Reshaping a nanobody against a fungal PPPDE domain protein

A helical glutamate, touched by several nanobody residues at once, was the most distinctive feature of this site on a PPPDE domain-containing protein from Aspergillaceae.

Target sequence, possibly a single domain: MSSTVSICVAISASEGVYKHWGVFIDAPREEDKVFLQVAGSDGRFRYELETRDVRQSERLVELLPLYDVNVAEINSIKTVASQVTIHNEIRGWNCQDYVLDLLEALEKEAIVNSEDARYKKQKDLLHRKQEGLA

Starting nanobody: EVQLVESGGGLVQPGGSLRLSCAASGFTIDEYPMSWVRQAPGKGLEWIGRILIIGGTAYNPSLQSLVTISRDNSKNTLYLQMNSLRAEDTATYYCARMGSGGDLDYDYWGQGTTVTVSS

Predicted complex (target, then binder):
């Protein structure tokens, strides 16, 4: 039984101006795969959890692996994701901001080691793909 | 210095309930994720659950119907409520502070409090 699973960011094409981001936990069995996101549109986002392999989506542009965690962390990650603030009061806040906020929360909760060299490199690559804000 | 002191253990009858406490000093309890872990006699460590900095909880699926983790920030104290106790719940119960290393790494442990479930 595998003791680790990969945390990835899935980047997908969307109808809007910006690509859609979500966090994908790539567990070995299909029923254990978890996709964490906010769905909706500006001002009307909501948290969603799905149990599916994001690779089956024709809209998927890129799957960026960030960090490997112990399988015991999956439930903690789901809890953190459900409690990250959704900023529908902020014009222009979107799913990419949600993913970055979720990663920061996972670092603060000690689920992800923010000092891990691979994680820092992969997070920097993700930051360079961010659209829209600043 | 960081200290964690568990209390509230003792003898309880099957079907009973018990609340354990973990008094923290040297840090503020809501600044770190905190876990409860138990060790039955002759067995390995079994993770019970954790409370996140943001306040949500996550539990070992085999125990989640029996336990509730909470904290009282004004008392700097972590709690474990256990219900419907059975003999297999006999163990030493520890609270532990999560370290920064990920992968369920704990940097401080209490000395434990012993719960015995017996007629």
């Amino acid at each position: 039984m595998s003791s680790t699973v990969s945390i990835c960011v899935a980047i997908s094409a969307s109808e809007g101006v910006y690509k859609h981001w979500g966090v994908f936990i790539d567990a070995p069995r299909e029923e254990d795969k978890v996709f964490l996101q906010v769905a909706g549109s500006d001002g009307r986002f909501r948290y969603e959890l799905e149990t599916r392999d994001v690779r089956q989506s024709e809209r998927l542009v890129e799957l960026l692996p960030l960090y490997d965690v112990n399988v015991a962390e999956i439930n903690s990650i789901k809890t953190v994701a459900s409690q990250v603030t959704i900023h529908n009061e902020i014009r222009g806040w979107n799913c990419q901001d949600y993913v970055l906020d979720l990663l920061e929360a996972l670092e603060k909760e000690a689920i992800v080691n923010s000092e891990d060299a691979r994680y820092k490199k992969q997070k920097d690559l993700l930051h360079r793909k961010q659209e829209g804000l600043a | 210095e960081v200290q964690l002191v568990e209390s509230g253990g003792g003898l309880v009858q099957p079907g009973g309930s018990l609340r354990l406490s973990c008094a923290a000093s040297g840090f503020t309890i809501d600044e770190y994720p905190m876990s409860w872990v138990r060790q039955a006699p002759g067995k390995g460590l079994e993770w019970i659950g954790r409370i996140l900095i943001i306040g949500g909880t996550a539990y070992n699926p085999s125990l989640q119907s029996l336990v509730t983790i909470s904290r009282d920030n004004s008392k700097n104290t972590l709690y474990l409520q256990m219900n419907s106790l059975r003999a297999e719940d006999t163990a030493t119960y520890y609270c532990a502070r999560m370290g920064s290393g990920g992968d369920l790494d704990y940097d401080y442990w209490g000395q434990g409090t012993t719960v015995t479930v017996s007629s």

Numbering runs sequentially along each chain, not by an antibody scheme. All structures and changes in binding were computed, not measured.

That glutamate, target E109, met the binder's P33 in CDR1 and L52, I53 and I54 in CDR2. Binder R50, also in CDR2, formed a salt bridge with target E73. The starting nanobody served as the first lead.

1. The first round changed A to S at position 58 in CDR2 and D to P at position 103 in CDR3. A58 had rested against target N75 and S76, while D103 grazed N70, E73, A110 and I111. In our computational screen, the pair was predicted to strengthen binding, and it became the current lead. The pose shifted: S58 only brushed S76, P103 had no lasting contact, and I54 replaced L52 and T57 against target T79. Removing a negative charge near E73 may have helped, but neither substitution was tested alone.

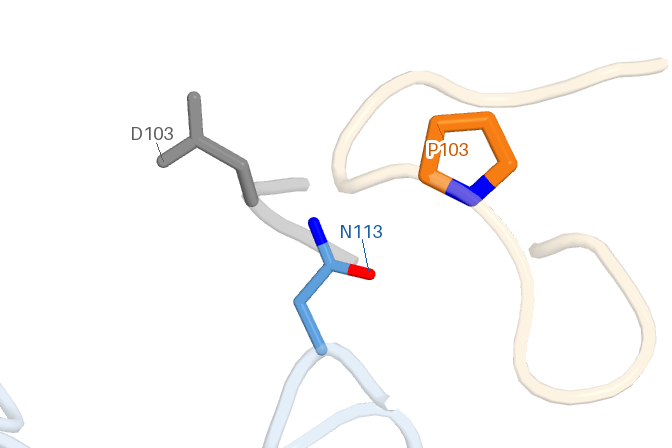
D to P at position 103 near target N113, with the old binder overlaid on the new pose (old side chain gray, new orange, target blue). In every panel, a dashed line is a polar contact in that particular model; the discussion ignores those that don't recur across predictions.

2. Next came L to E at position 52 and I to L at position 53. Both original residues touched target E109, and I53 also reached K108. Here is what the pair did to this binder: it sharply lowered predicted affinity. No reliable pose emerged, possibly because E52 brought a like charge beside E109.

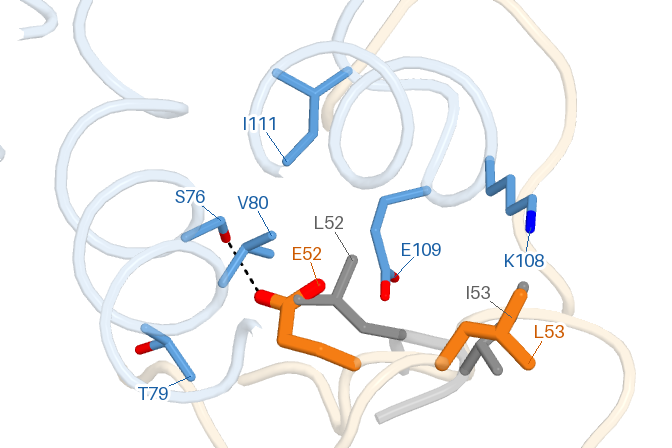
L to E at position 52 and I to L at position 53, near target V80, K108 and E109.

3. Substituting P to E at position 33 replaced the ring lying against target E109. Relative to the current lead, predicted affinity decreased greatly. The binder could not be placed with confidence. Charge repulsion and the loss of proline's rigid shape were both plausible causes.

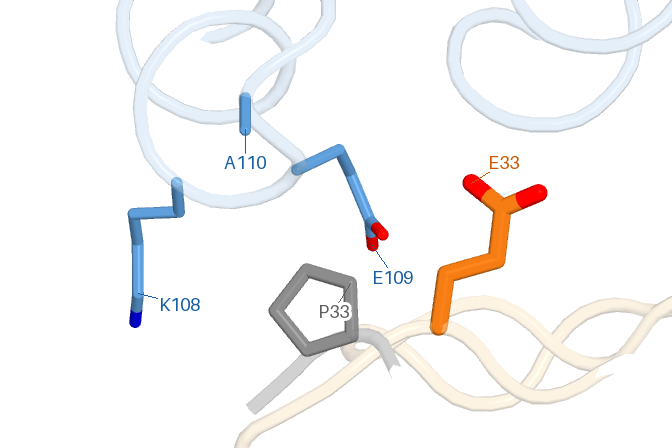
P to E at position 33, near target K108, E109 and A110.

4. This round combined P to D at position 33 with L to N at position 52, both contacts of target E109. With these introduced, modelled affinity fell steeply. The binding geometry became uncertain, suggesting that this patch preferred nonpolar partners.

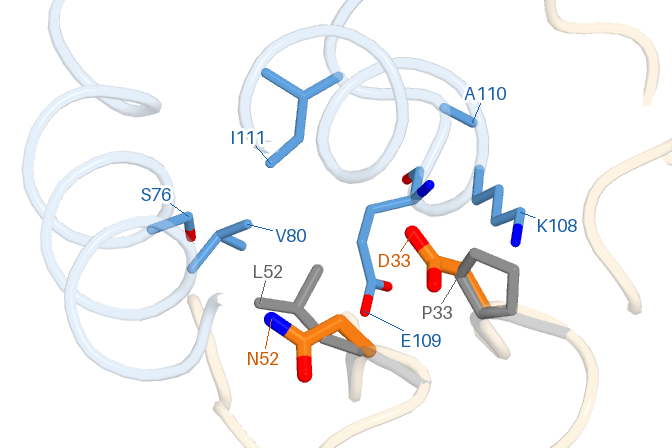
P to D at position 33 and L to N at position 52, overlaid on the earlier pose near target E109.

5. P to N at position 33 came with I to R at position 54. P33 touched target E109, while I54 lay against T79, V80 and Q83 and hydrogen-bonded to E109 through its backbone. In our screen, the pair was predicted to weaken binding severely. No dependable pose remained, perhaps because both substitutions gave up nonpolar packing.

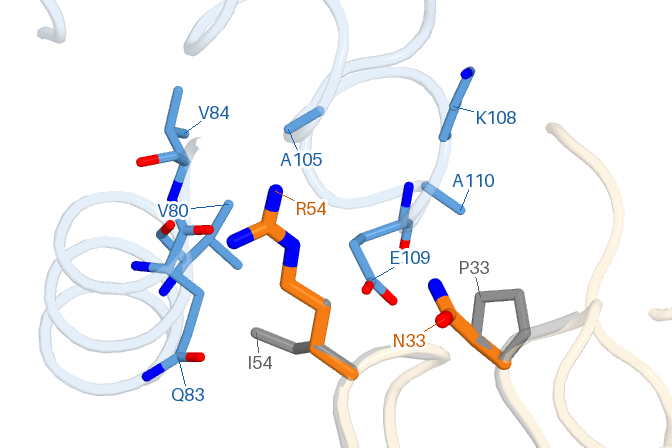
P to N at position 33 and I to R at position 54, overlaid on the earlier pose near target V80, Q83 and E109.

6. L to I at position 52 was paired with G to A at position 56 in CDR2. L52 touched target E109, and G56 had no stable partner. Together they lowered predicted affinity substantially. I52 still met E109 and A56 reached target S76 and T79, but binder R50 lost its hydrogen bond to S76. The added methyl group or the altered branching may have crowded the interface.

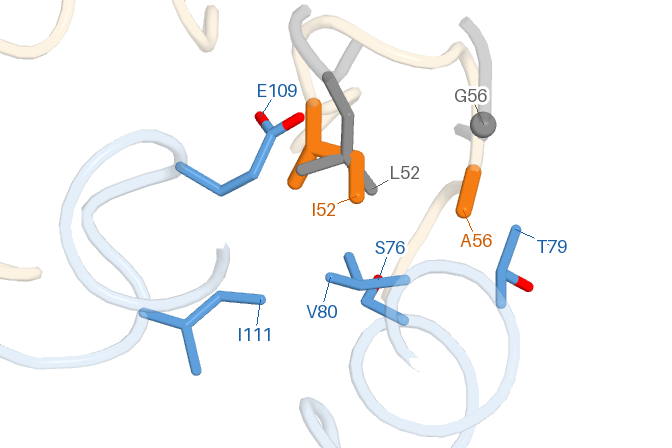
L to I at position 52 and G to A at position 56, near target S76, T79 and E109.

7. I to L at position 53 was then tried alone, at a contact with target K108 and E109. Measured against the current lead's prediction, computed affinity decreased. L53 kept its packing and backbone bond to E109 but lost K108. In a shifted pose, binder R50 gained a salt bridge to E109 and lost its bond to S76. Isoleucine's branching close to the backbone probably seated the loop better.

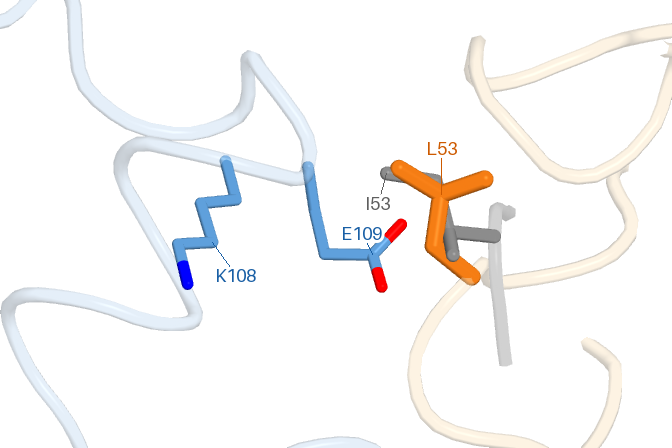
I to L at position 53, beside target K108 and E109.

8. This round changed R to L at position 50 and S to H at position 58. R50 bonded to target E73 and S76, while S58 only skimmed S76. With both introduced, expected affinity fell sharply, and no convincing pose was found. Leucine could supply neither of arginine's polar bonds, though the bulkier H58 may also have contributed.

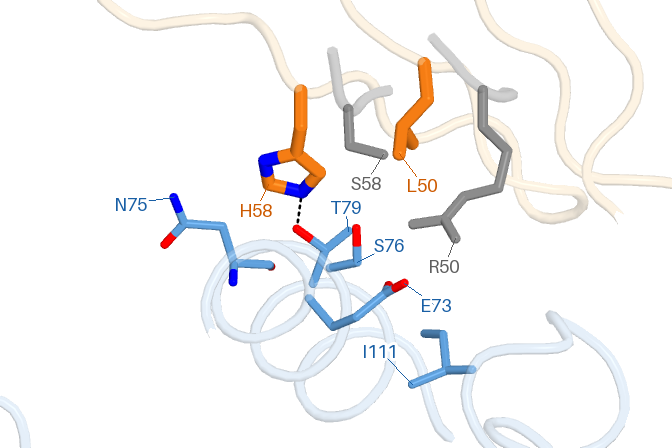
R to L at position 50 and S to H at position 58, near target E73, N75 and S76.

9. R to K at position 50 and L to N at position 52 altered the partners of target E73 and E109, respectively. Our screen predicted much weaker binding, with no trustworthy pose. Lysine kept the charge but lacked arginine's reach, and N52 reduced the nonpolar surface. Either could have been responsible.

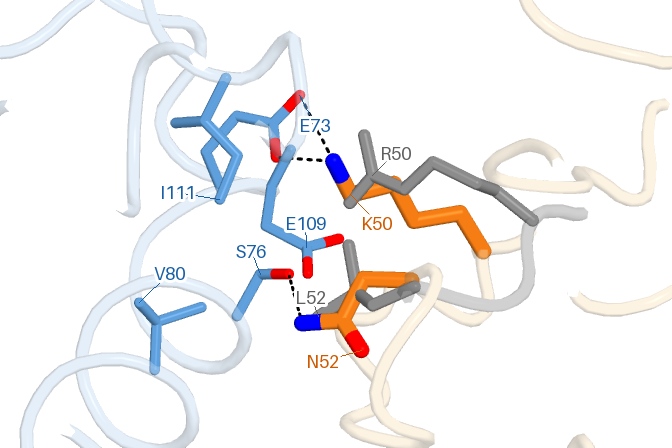
R to K at position 50 and L to N at position 52, near target E73, S76 and E109.

10. In CDR3, S to H at position 100 accompanied L to F at position 104. Neither old residue held a consistent target contact. The pair raised predicted affinity and was carried forward. H100 formed a backbone-to-backbone hydrogen bond with target S114, while F104 found no regular partner. Either substitution might have favored a better loop shape.

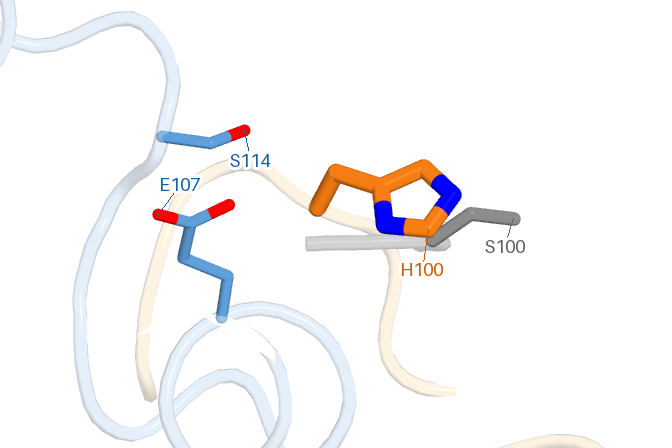
S to H at position 100 near target E107 and S114, with the old binder overlaid on the new pose.

11. H to L at position 100 changed the residue whose backbone bonded to target S114. Compared with the current lead, predicted affinity decreased. L100 lost that bond and merely grazed target N113, suggesting that the histidine side chain had helped position the backbone.

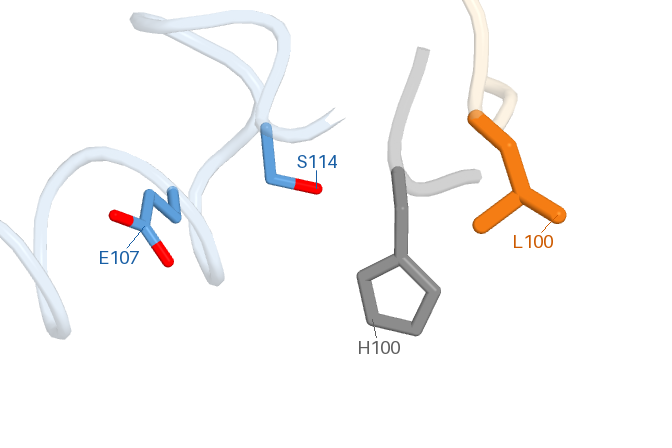
H to L at position 100, near target E107 and S114.

12. H to N at position 100 came with G to Q at position 102. H100 bonded to target S114, and G102 lightly touched A110 and N113. With these introduced, computed affinity fell. Q102 settled against N113, but the S114 bond disappeared, as did a hydrogen bond between binder S58 and target S76. The new packing apparently did not repay those losses.

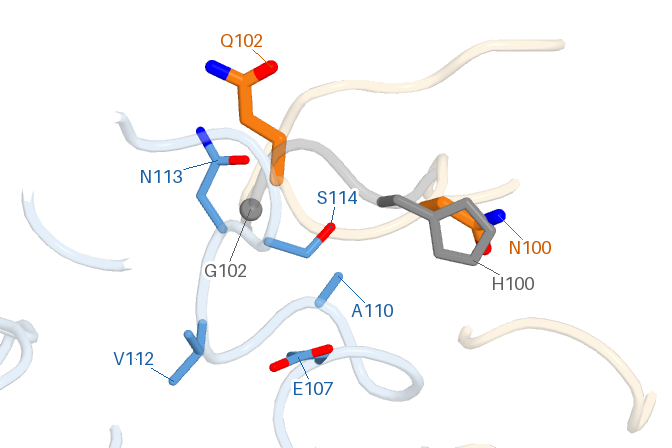
H to N at position 100 and G to Q at position 102, near target A110, N113 and S114.

13. G to R at position 99 replaced a CDR3 residue that scarcely reached target A110. In our screen, it was predicted to strengthen binding, and the variant became the current lead. R99 itself still only brushed A110. However, binder H100 now lay against target K108, and binder G101 made backbone-to-backbone bonds with E107 and S114, although S58 lost its bond to S76. Replacing a flexible glycine probably organized its neighbors.

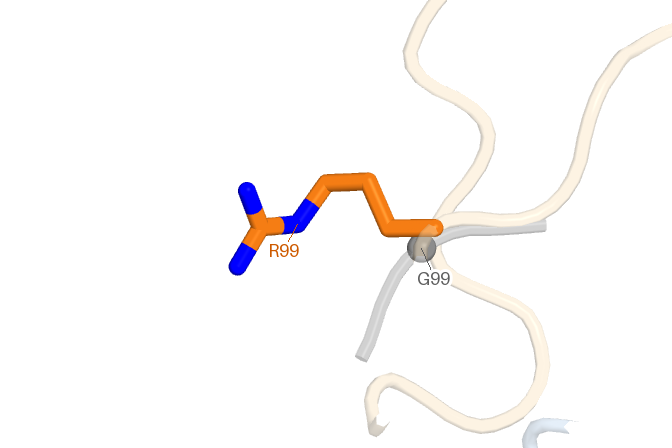
G to R at position 99, with no target residue close enough to be drawn.

14. L to D at position 52 and H to D at position 100 replaced contacts with target E109 and K108, respectively. The pair lowered predicted affinity drastically and left the pose unresolved. Added carboxylates likely suited this glutamate-rich surface poorly, despite K108.

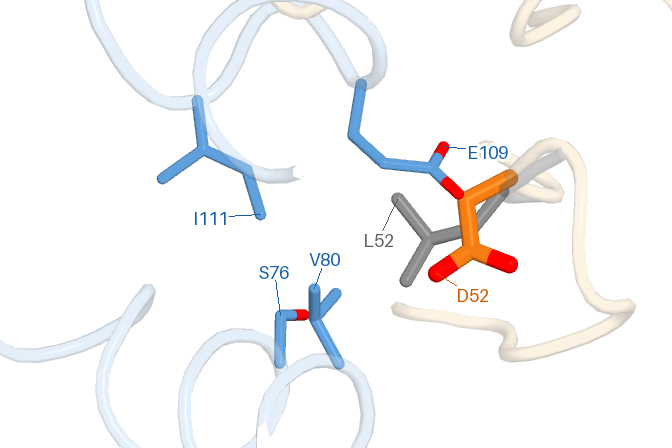
L to D at position 52, overlaid on the earlier pose near target V80, E109 and I111.

15. I to F at position 53 was combined with S to Y at position 58. I53 contacted target K108 and E109, while S58 grazed S76. With the current lead as reference, modelled affinity decreased greatly. Yet F53 kept the old contacts, and Y58 lay along target N75, S76 and T79, adding hydrogen bonds. Binder L52 gained T79 as I54 lost it. These contacts did not explain so large a drop.

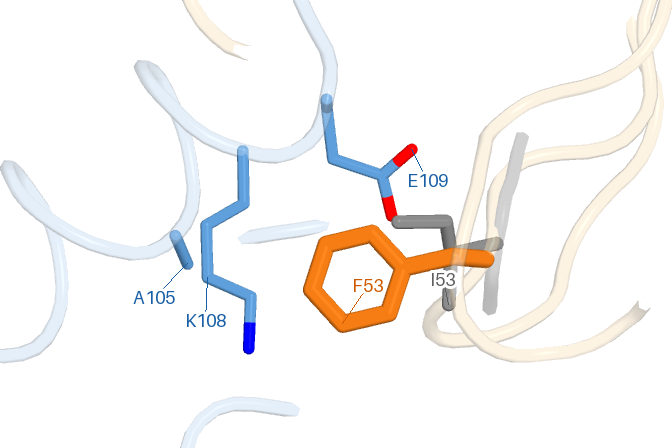
I to F at position 53, near target A105, K108 and E109.

16. P to H at position 33 came with M to L at position 98 in CDR3. The old residues rested against target E109 and A110, respectively. With both introduced, predicted affinity fell steeply, and no credible pose remained. Losing the proline again seemed a likely cause, though L98 may have contributed.

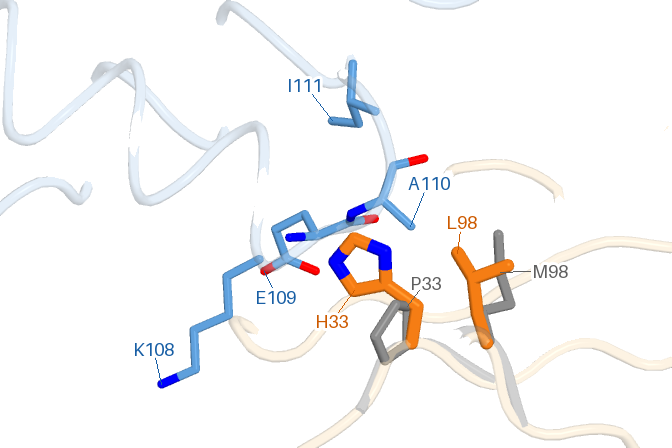
P to H at position 33 and M to L at position 98, overlaid on the earlier pose near target E109 and A110.

The best design came from round 13 and was predicted to bind far better than the start. It carried the substituted residues S58, R99, H100, P103 and F104.

Final nanobody: EVQLVESGGGLVQPGGSLRLSCAASGFTIDEYPMSWVRQAPGKGLEWIGRILIIGGTSYNPSLQSLVTISRDNSKNTLYLQMNSLRAEDTATYYCARMRHGGPFDYDYWGQGTTVTVSS

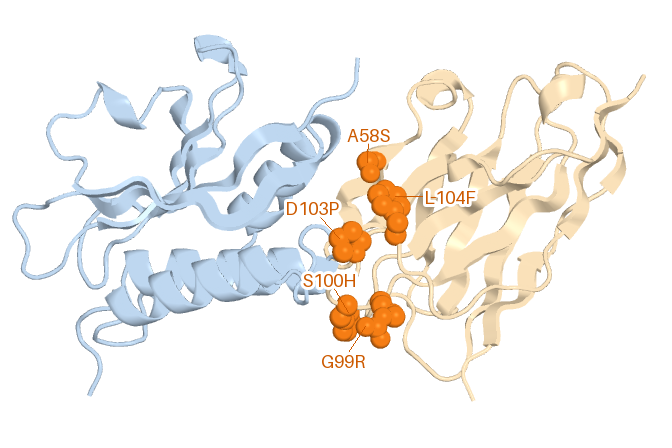
The final complex, with the target pale blue, the binder pale orange and side chains that differ from the start as orange spheres.

The predictions favored keeping the binder's nonpolar P33, L52, I53 and I54 around target E109, with backbone hydrogen bonds supplying the polar contacts, and R50 paired with target E73 and S76. Every variant that altered this core fared worse, although only positions 33 and 53 were changed alone.

The room for predicted improvement lay mainly in CDR3, along target residues 107 to 114. There the models preferred arginine over glycine at position 99 and histidine at position 100, with G101 bonding through its backbone, M98 against target A110, and P103 against A110, V112 and N113. They argued against acidic or polar replacements near E109, extra bulk in CDR2, and assuming that leucine and isoleucine are interchangeable.